Target, an AAA+ ATPase domain-containing protein from unclassified Candidatus Rokubacteria: MTMLSLSDVSRDFITRGKTIQAMAGVSLDVSAGEFLTVVGPSGCGKSTLLNIVCGLLAPNIIRTLVYDPEVILMDEPFGPLDAQTRLLLQDQLLKLWDGARKTIVFITHDLGEAVALADRVVVMTARPGTVKRICPVPLERPRDLFHLHDDERFRQTYDTLWDDLEAEVRRAPA

Starting binder, a nanobody numbered sequentially along its chain: QVQLVETGGGLVQPGGSLRLSCTASGFTVRRYDMTWYRQAPGKQRELVAVIEALPGETNYTDSVRGRFTISRDNTKNMVYLQMNSLKPEDTAVYYCNVYYFGSWGQGTQVTVSS

A model of the two together, with the target as the first chain:
Amino acid sequence: MTMLSLSDVSRDFITRGKTIQAMAGVSLDVSAGEFLTVVGPSGCGKSTLLNIVCGLLAPNIIRTLVYDPEVILMDEPFGPLDAQTRLLLQDQLLKLWDGARKTIVFITHDLGEAVALADRVVVMTARPGTVKRICPVPLERPRDLFHLHDDERFRQTYDTLWDDLEAEVRRAPA
Amino acid sequence: QVQLVETGGGLVQPGGSLRLSCTASGFTVRRYDMTWYRQAPGKQRELVAVIEALPGETNYTDSVRGRFTISRDNTKNMVYLQMNSLKPEDTAVYYCNVYYFGSWGQGTQVTVSS
Repeated sequence: MTMLSLSDVSRDFITRGKTIQAMAGVSLDVSAGEFLTVVGPSGCGKSTLLNIVCGLLAPNIIRTLVYDPEVILMDEPFGPLDAQTRLLLQDQLLKLWDGARKTIVFITHDLGEAVALADRVVVMTARPGTVKRICPVPLERPRDLFHLHDDERFRQTYDTLWDDLEAEVRRAPA
Repeated sequence: QVQLVETGGGLVQPGGSLRLSCTASGFTVRRYDMTWYRQAPGKQRELVAVIEALPGETNYTDSVRGRFTISRDNTKNMVYLQMNSLKPEDTAVYYCNVYYFGSWGQGTQVTVSS
């Protein structure tokens, strides 16, 4: 069952007289019970995407948007925390999530967090943002976040997505 | 086999400098956020510095900001902590780590005393 579906969603802004393309043709489906993370370079439109999904911001162009309000949207929920506190909260989130299996879309700039938490990771391009890759995470649940780096599957998944993300950071304006 | 080995500690006078080194094996430091922590006697281990893999930003705990610099050498697969203007309260065992890694190395002792 699809809980969130975006087809060809675009958004521009006018800032100080210039048009800034935030998103260009984003398409994405999220299934019931899925934990999906979204990563990308600064300014790639990750937060703009969430604001459009939750109705705080209208898209300029859209073919379809389907959003079940039971989908939980999180925008960098652990951003300013130190590493040990973040790890503990990530672990607690997964334990709570495993009991209820709610559908989650989780925005982060931290690739390690994205791979550690998700069923699938979405890598966004540099602005104007669109989907570069959607990668299934080949790690079973429950996950031992405290020893995840010892798992070669975690490192291989992380390394692949890191190369994609690095390419987009290099393309992003300074 | 992931392993992190800290070196470069020692005894130094207040106001002095030291450069700590962290040698990583089993993964490439270029792709990962790398951290330095320290643990003074009788205290909990605390974060000192972070160097992010992308885009390479550095962050420091307030007590060391402006005095310590974290850096990396991707060709040697190493991370450094340059410590300047050392104070007695910087005395601790220093450790490097990478997120989601549950093991700690032996660390390297830094002692600042006259």

The target site is largely helical, spanning Ala83 to Gln90, Gly112 to Ala116 and Leu148 to Val169, with loops supplying Asp82, Asp110 and Leu145 to His147. All structures and binding outcomes here come from computation rather than experiment. Each mutant is built on the working design, the best so far.

Problem. The binder's CDR1 Tyr32 packs against target His149 and Tyr158 and hydrogen-bonds to Asp159. Where does p.Tyr32His land relative to the starting design?

Solution. Far below it in predicted binding, with no reliable pose. Histidine is shorter and probably cannot reach Asp159 as tyrosine's hydroxyl does.

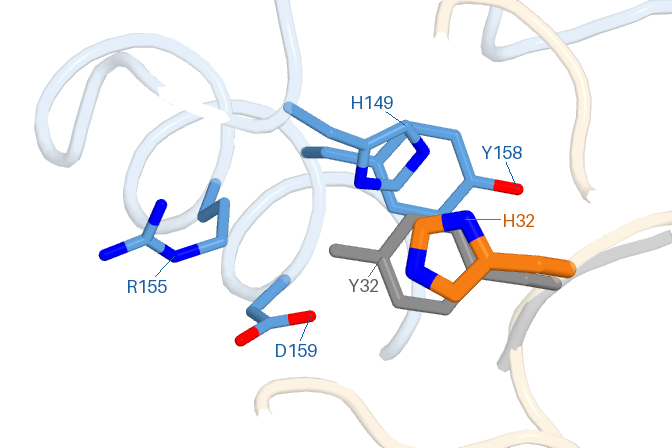
The p.Tyr32His edit near His149, Tyr158 and Asp159, with the old side chain gray, the new orange and target residues blue. Here and below, any dashes link polar atoms that lie close in one sampled model; the text follows the consensus of the predictions, so the two can differ.

Problem. CDR2 Leu54 touches target Trp162, Leu165 and Glu166. CDR3 Tyr100 nestles among Leu87, Gly112, Ala116, Leu145, Leu148 and Phe154, hydrogen-bonding to Gln90 and the Glu113 backbone. Does p.Leu54Pro/p.Tyr100Leu weaken the interaction?

Solution. Yes, drastically in the prediction, and no dependable complex emerges. Losing Tyr100's ring and hydroxyl is a plausible cause, but proline could also distort CDR2.

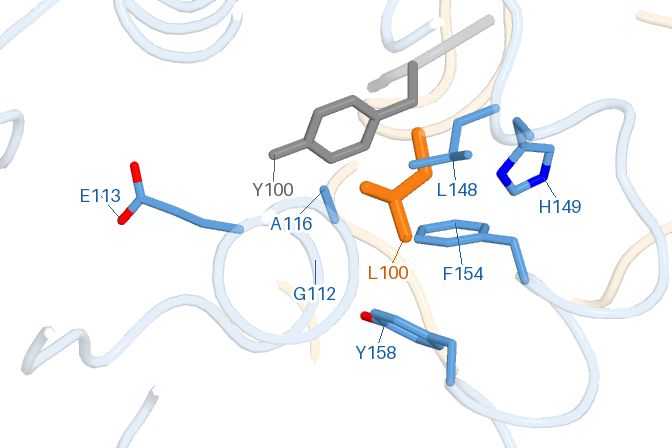
The p.Tyr100Leu edit laid onto the earlier pose, near Glu113, Leu148 and Phe154.

Problem. CDR1 Arg31 forms a salt bridge with target Asp163, packs against Asp159 and Trp162, and makes backbone hydrogen bonds to Tyr158 and Trp162. What happens to binding with p.Arg31Leu?

Solution. Predicted binding gets much weaker, and the binder's placement becomes uncertain. A greasy side chain may sit poorly beside these aspartates.

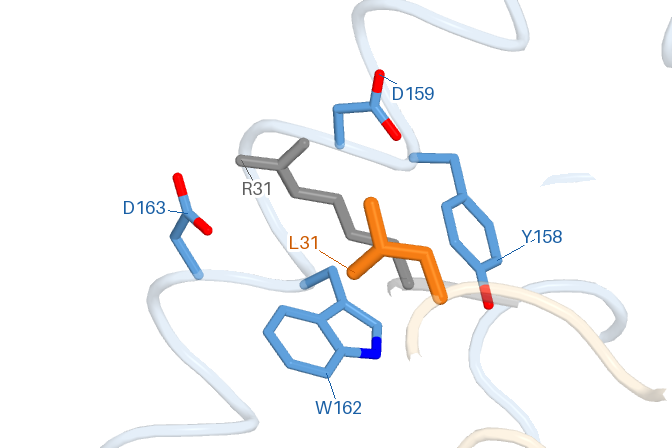
The p.Arg31Leu edit near Asp159, Trp162 and Asp163.

Problem. The binder's Tyr100 fills the pocket around target Ala116 and Leu148, with hydrogen bonds to Gln90 and Glu113. Where does p.Tyr100Met land?

Solution. Far below the working design, with no credible pose computed. This edit alone is enough, suggesting that a flexible hydrophobic chain cannot replace a ring with a polar tip.

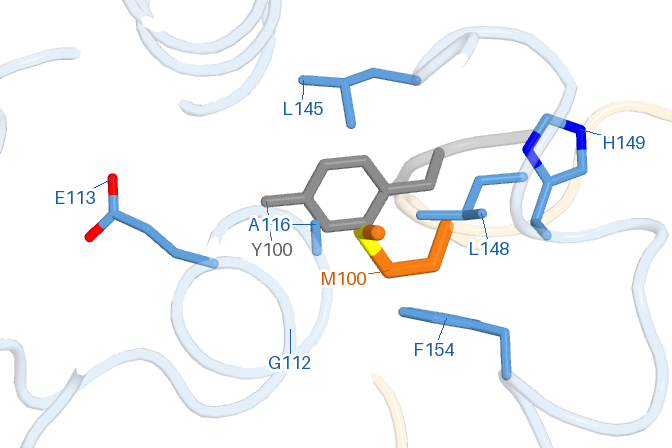
The p.Tyr100Met edit near Glu113, Ala116 and Leu148.

Problem. CDR1 Asp33 lies close to another negative charge, target Asp110. Does p.Asp33Asn weaken the interaction?

Solution. No, the modelled interaction tightens. Asn33 only grazes Asp110, so the gain probably comes from relieving repulsion with a neutral residue of similar shape. The edit joins the working design.

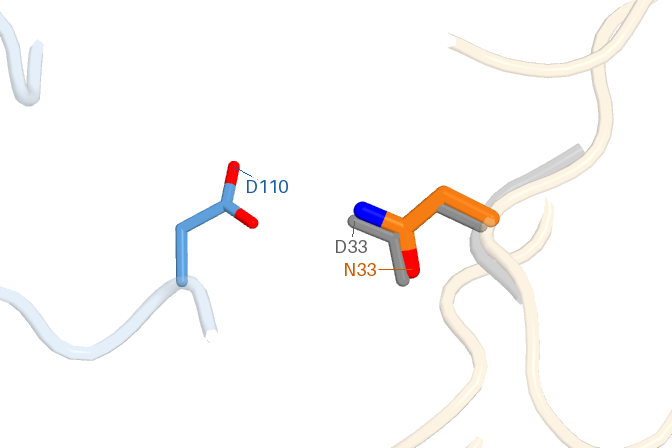
The p.Asp33Asn edit beside Asp110.

Problem. CDR3 Tyr99 rests against target Ala83. What happens to binding with p.Tyr99Val?

Solution. It is predicted to improve, and the edit is kept. Val99 still touches Ala83, so the ring appears unnecessary, though the contacts do not explain the gain.

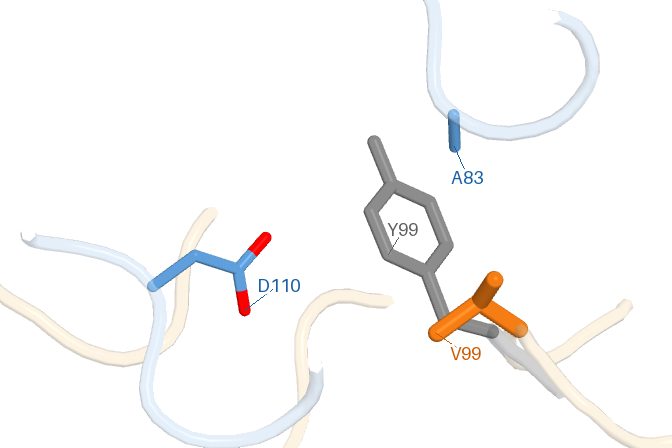
The p.Tyr99Val edit near Ala83 and Asp110.

Problem. The binder's Leu54 meets target Trp162, Leu165 and Glu166, while CDR3 Phe101 lies against His149 and Asp150. Where does p.Leu54Met/p.Phe101Gly land?

Solution. Above the working design in predicted binding, so both edits carry forward. Met54 keeps leucine's contacts and also reaches Val169, while Gly101 makes little contact. Asn33 now hydrogen-bonds to target Asp110, and framework Arg45 and Leu47 engage Gln84 and Asp82, although Tyr100 loses its packing with Leu148 and Phe154. Longer reach or a more flexible CDR3 could help, but neither edit is tested alone.

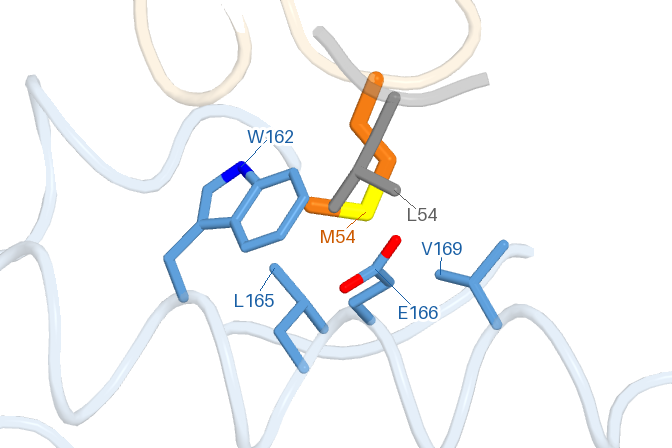
The p.Leu54Met edit near Trp162, Leu165, Glu166 and Val169.

Problem. The binder's Tyr32 still contacts target His149, Tyr158 and Asp159. Does p.Tyr32Ile weaken the interaction?

Solution. Yes, it is expected to weaken sharply. Ile32 packs against His149 and Tyr158 but cannot hydrogen-bond to Asp159. Neighboring Asn33 also loses its bond to Asp110, and new bonds elsewhere do not compensate. Hydrophobic contact alone seems insufficient here.

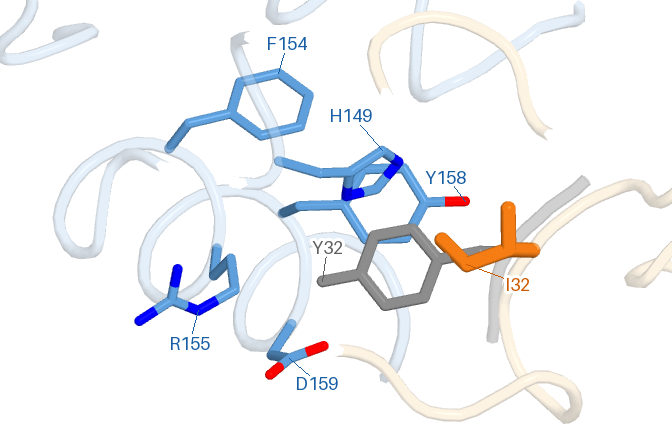
The p.Tyr32Ile edit near His149, Tyr158 and Asp159.

Problem. CDR3 Ser103 hydrogen-bonds to target Asp150, as Tyr32 does to Asp159. What happens to binding with p.Tyr32Leu/p.Ser103Tyr?

Solution. Computed binding gets much weaker. Tyr103 packs and hydrogen-bonds at His149 and Asp150, while the binder's Val2 loses His149 and Arg155. Leu32 retains the packing but lacks the Asp159 bond. The earlier substitutions make position 32 the likelier culprit, without clearing Tyr103.

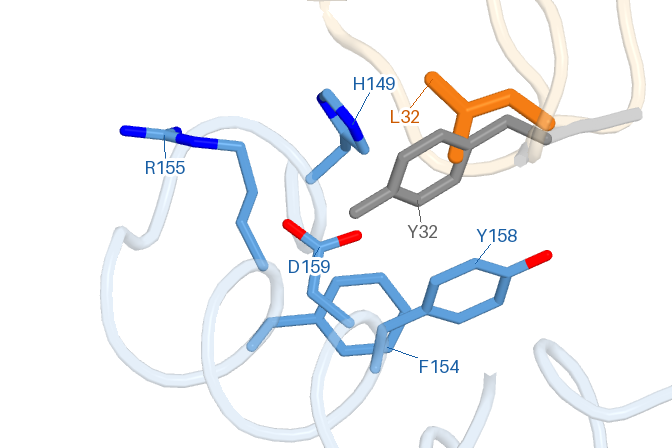
The p.Tyr32Leu edit near His149, Tyr158 and Asp159.

Problem. CDR1 Gly26 brushes target Arg155, and CDR3 Val98 packs against His149. Where does p.Gly26Lys/p.Val98Pro land?

Solution. Below the working design, by prediction. Both positions keep their contacts and CDR3 gains some, but framework contacts with target Asp82 and Gln84 are lost. Either edit could alter a loop's shape and tilt the binder.

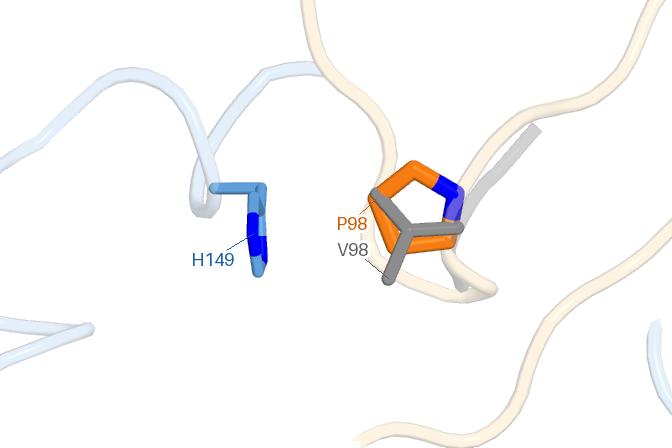
The p.Val98Pro edit beside His149.

Problem. The binder's Arg31 still pairs with target Asp163 and contacts Tyr158, Asp159 and Trp162. Does p.Arg31Thr weaken the interaction?

Solution. No, the modelled interaction is essentially unaffected, and the working design stands. Thr31 keeps the backbone bond to Tyr158 and the packing against Trp162, so the salt bridge looks dispensable here. Threonine's polarity may suit this spot better than leucine, though leucine was tried in an earlier design.

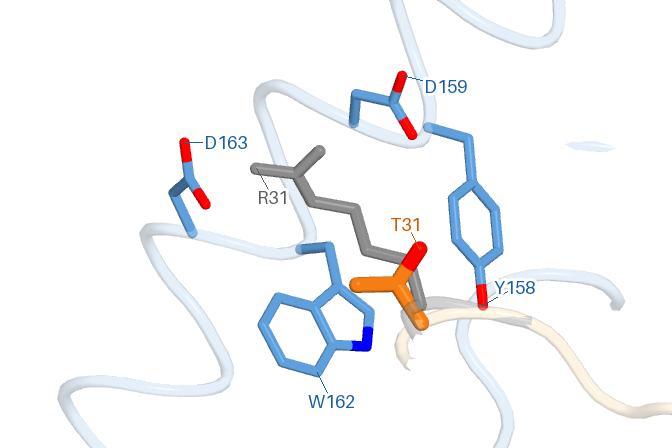
The p.Arg31Thr edit near Tyr158, Trp162 and Asp163.

Problem. The binder's Ser103 hydrogen-bonds to target Asp150. What happens to binding with p.Ser103Lys?

Solution. Very little in the prediction, so serine stays. Lys103 lies against Asp150 without forming a salt bridge, apparently trading one modest contact for another.

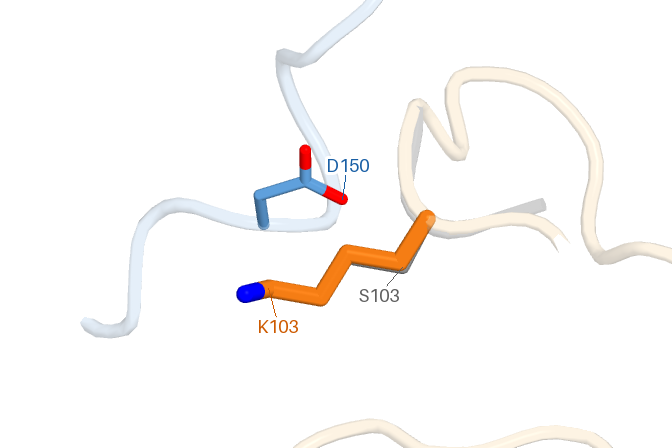
The p.Ser103Lys edit beside Asp150.

Problem. In the working design, Val99 now just skims target His149. Where does p.Val99Gln land?

Solution. On par in computed binding, and it is not adopted. Gln99 hydrogen-bonds to target Asp110, but Asn33 loses its own bond there, as do Tyr100 with Glu113 and Gly102 with Asp150. Gains and losses may cancel.

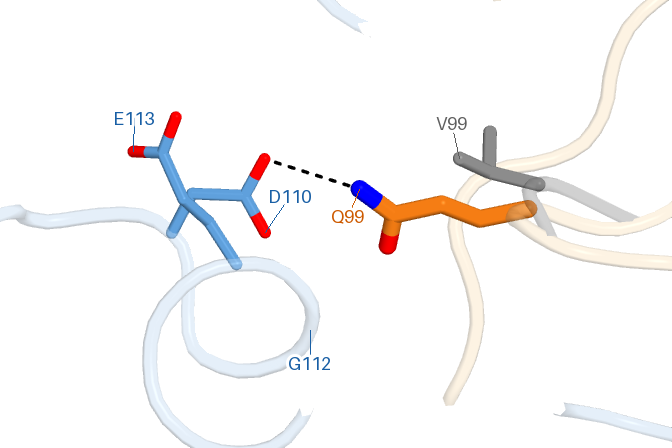
The p.Val99Gln edit near Asp110, Gly112 and Glu113.

Problem. The binder's Arg31 contacts target Tyr158, Asp159, Trp162 and Asp163, and CDR3 Gly102 makes backbone hydrogen bonds to Phe146 and Asp150. Does p.Arg31Gly/p.Gly102Phe weaken the interaction?

Solution. Yes, predicted binding drops steeply. Gly31 keeps only the Tyr158 bond, and Phe102 loses glycine's bonds while scarcely meeting Phe146 and His147. Lost packing on Trp162 or a reshaped CDR3 backbone could each be responsible.

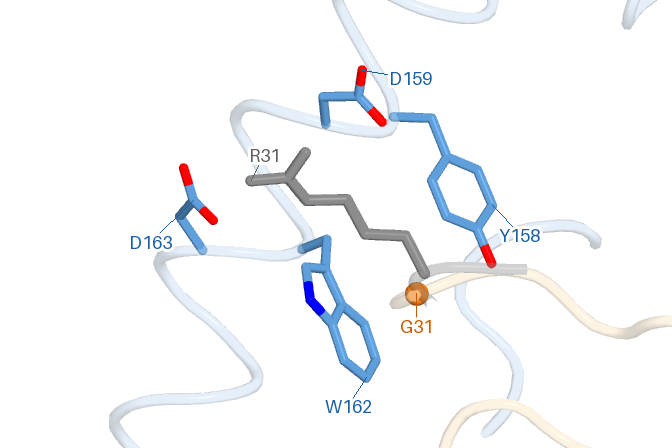
The p.Arg31Gly edit near Tyr158, Trp162 and Asp163.

Problem. CDR1 Phe27 rests on target His149, and Met54 spans Trp162, Leu165, Glu166 and Val169. What happens to binding with p.Phe27Tyr/p.Met54Val?

Solution. It is expected to get weaker. Tyr27 keeps the His149 contact, whereas Val54 hardly reaches Trp162 and Val169. Valine's shortness is the likelier cause, although the edits are not separated.

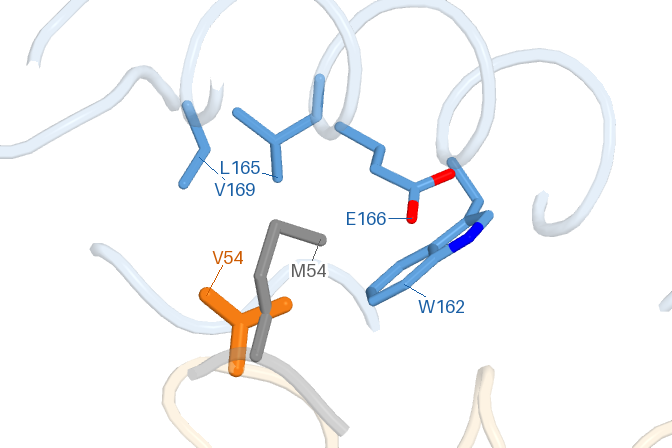
The p.Met54Val edit near Trp162, Leu165, Glu166 and Val169.

The best design overall carries p.Asp33Asn/p.Leu54Met/p.Tyr99Val/p.Phe101Gly. It has a confidently modelled interface and far better predicted binding than the start.

Final sequence: QVQLVETGGGLVQPGGSLRLSCTASGFTVRRYNMTWYRQAPGKQRELVAVIEAMPGETNYTDSVRGRFTISRDNTKNMVYLQMNSLKPEDTAVYYCNVVYGGSWGQGTQVTVSS

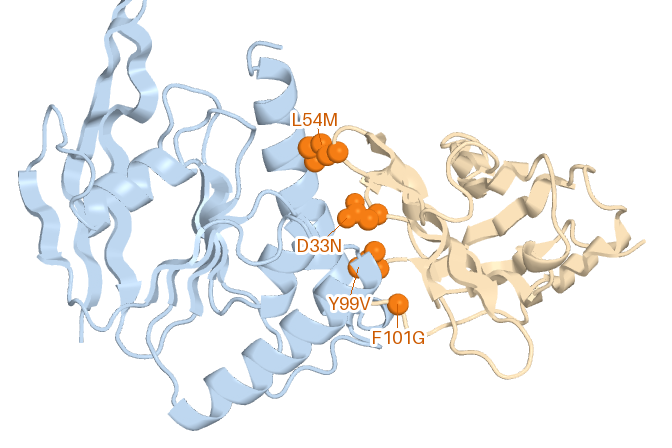
The final complex, target pale blue and binder pale orange, with changed side chains as orange spheres.

Against this target, the predictions favor tyrosines at binder positions 32 and 100, each combining ring packing with hydrogen bonding. Tyr32 serves target His149, Tyr158 and Asp159, while Tyr100 occupies the pocket by Leu87, Gln90 and Ala116. They also favor neutral asparagine at 33, facing Asp110, and valine or glutamine over tyrosine at 99. On evidence from paired edits, they lean toward a long hydrophobic side chain at 54, along the Trp162 helix, and glycines at 101 and 102. Position 31 accepts arginine or threonine, and 103 serine or lysine. The changes to avoid are replacing either key tyrosine, putting leucine at 31, and placing a negative charge opposite Asp110.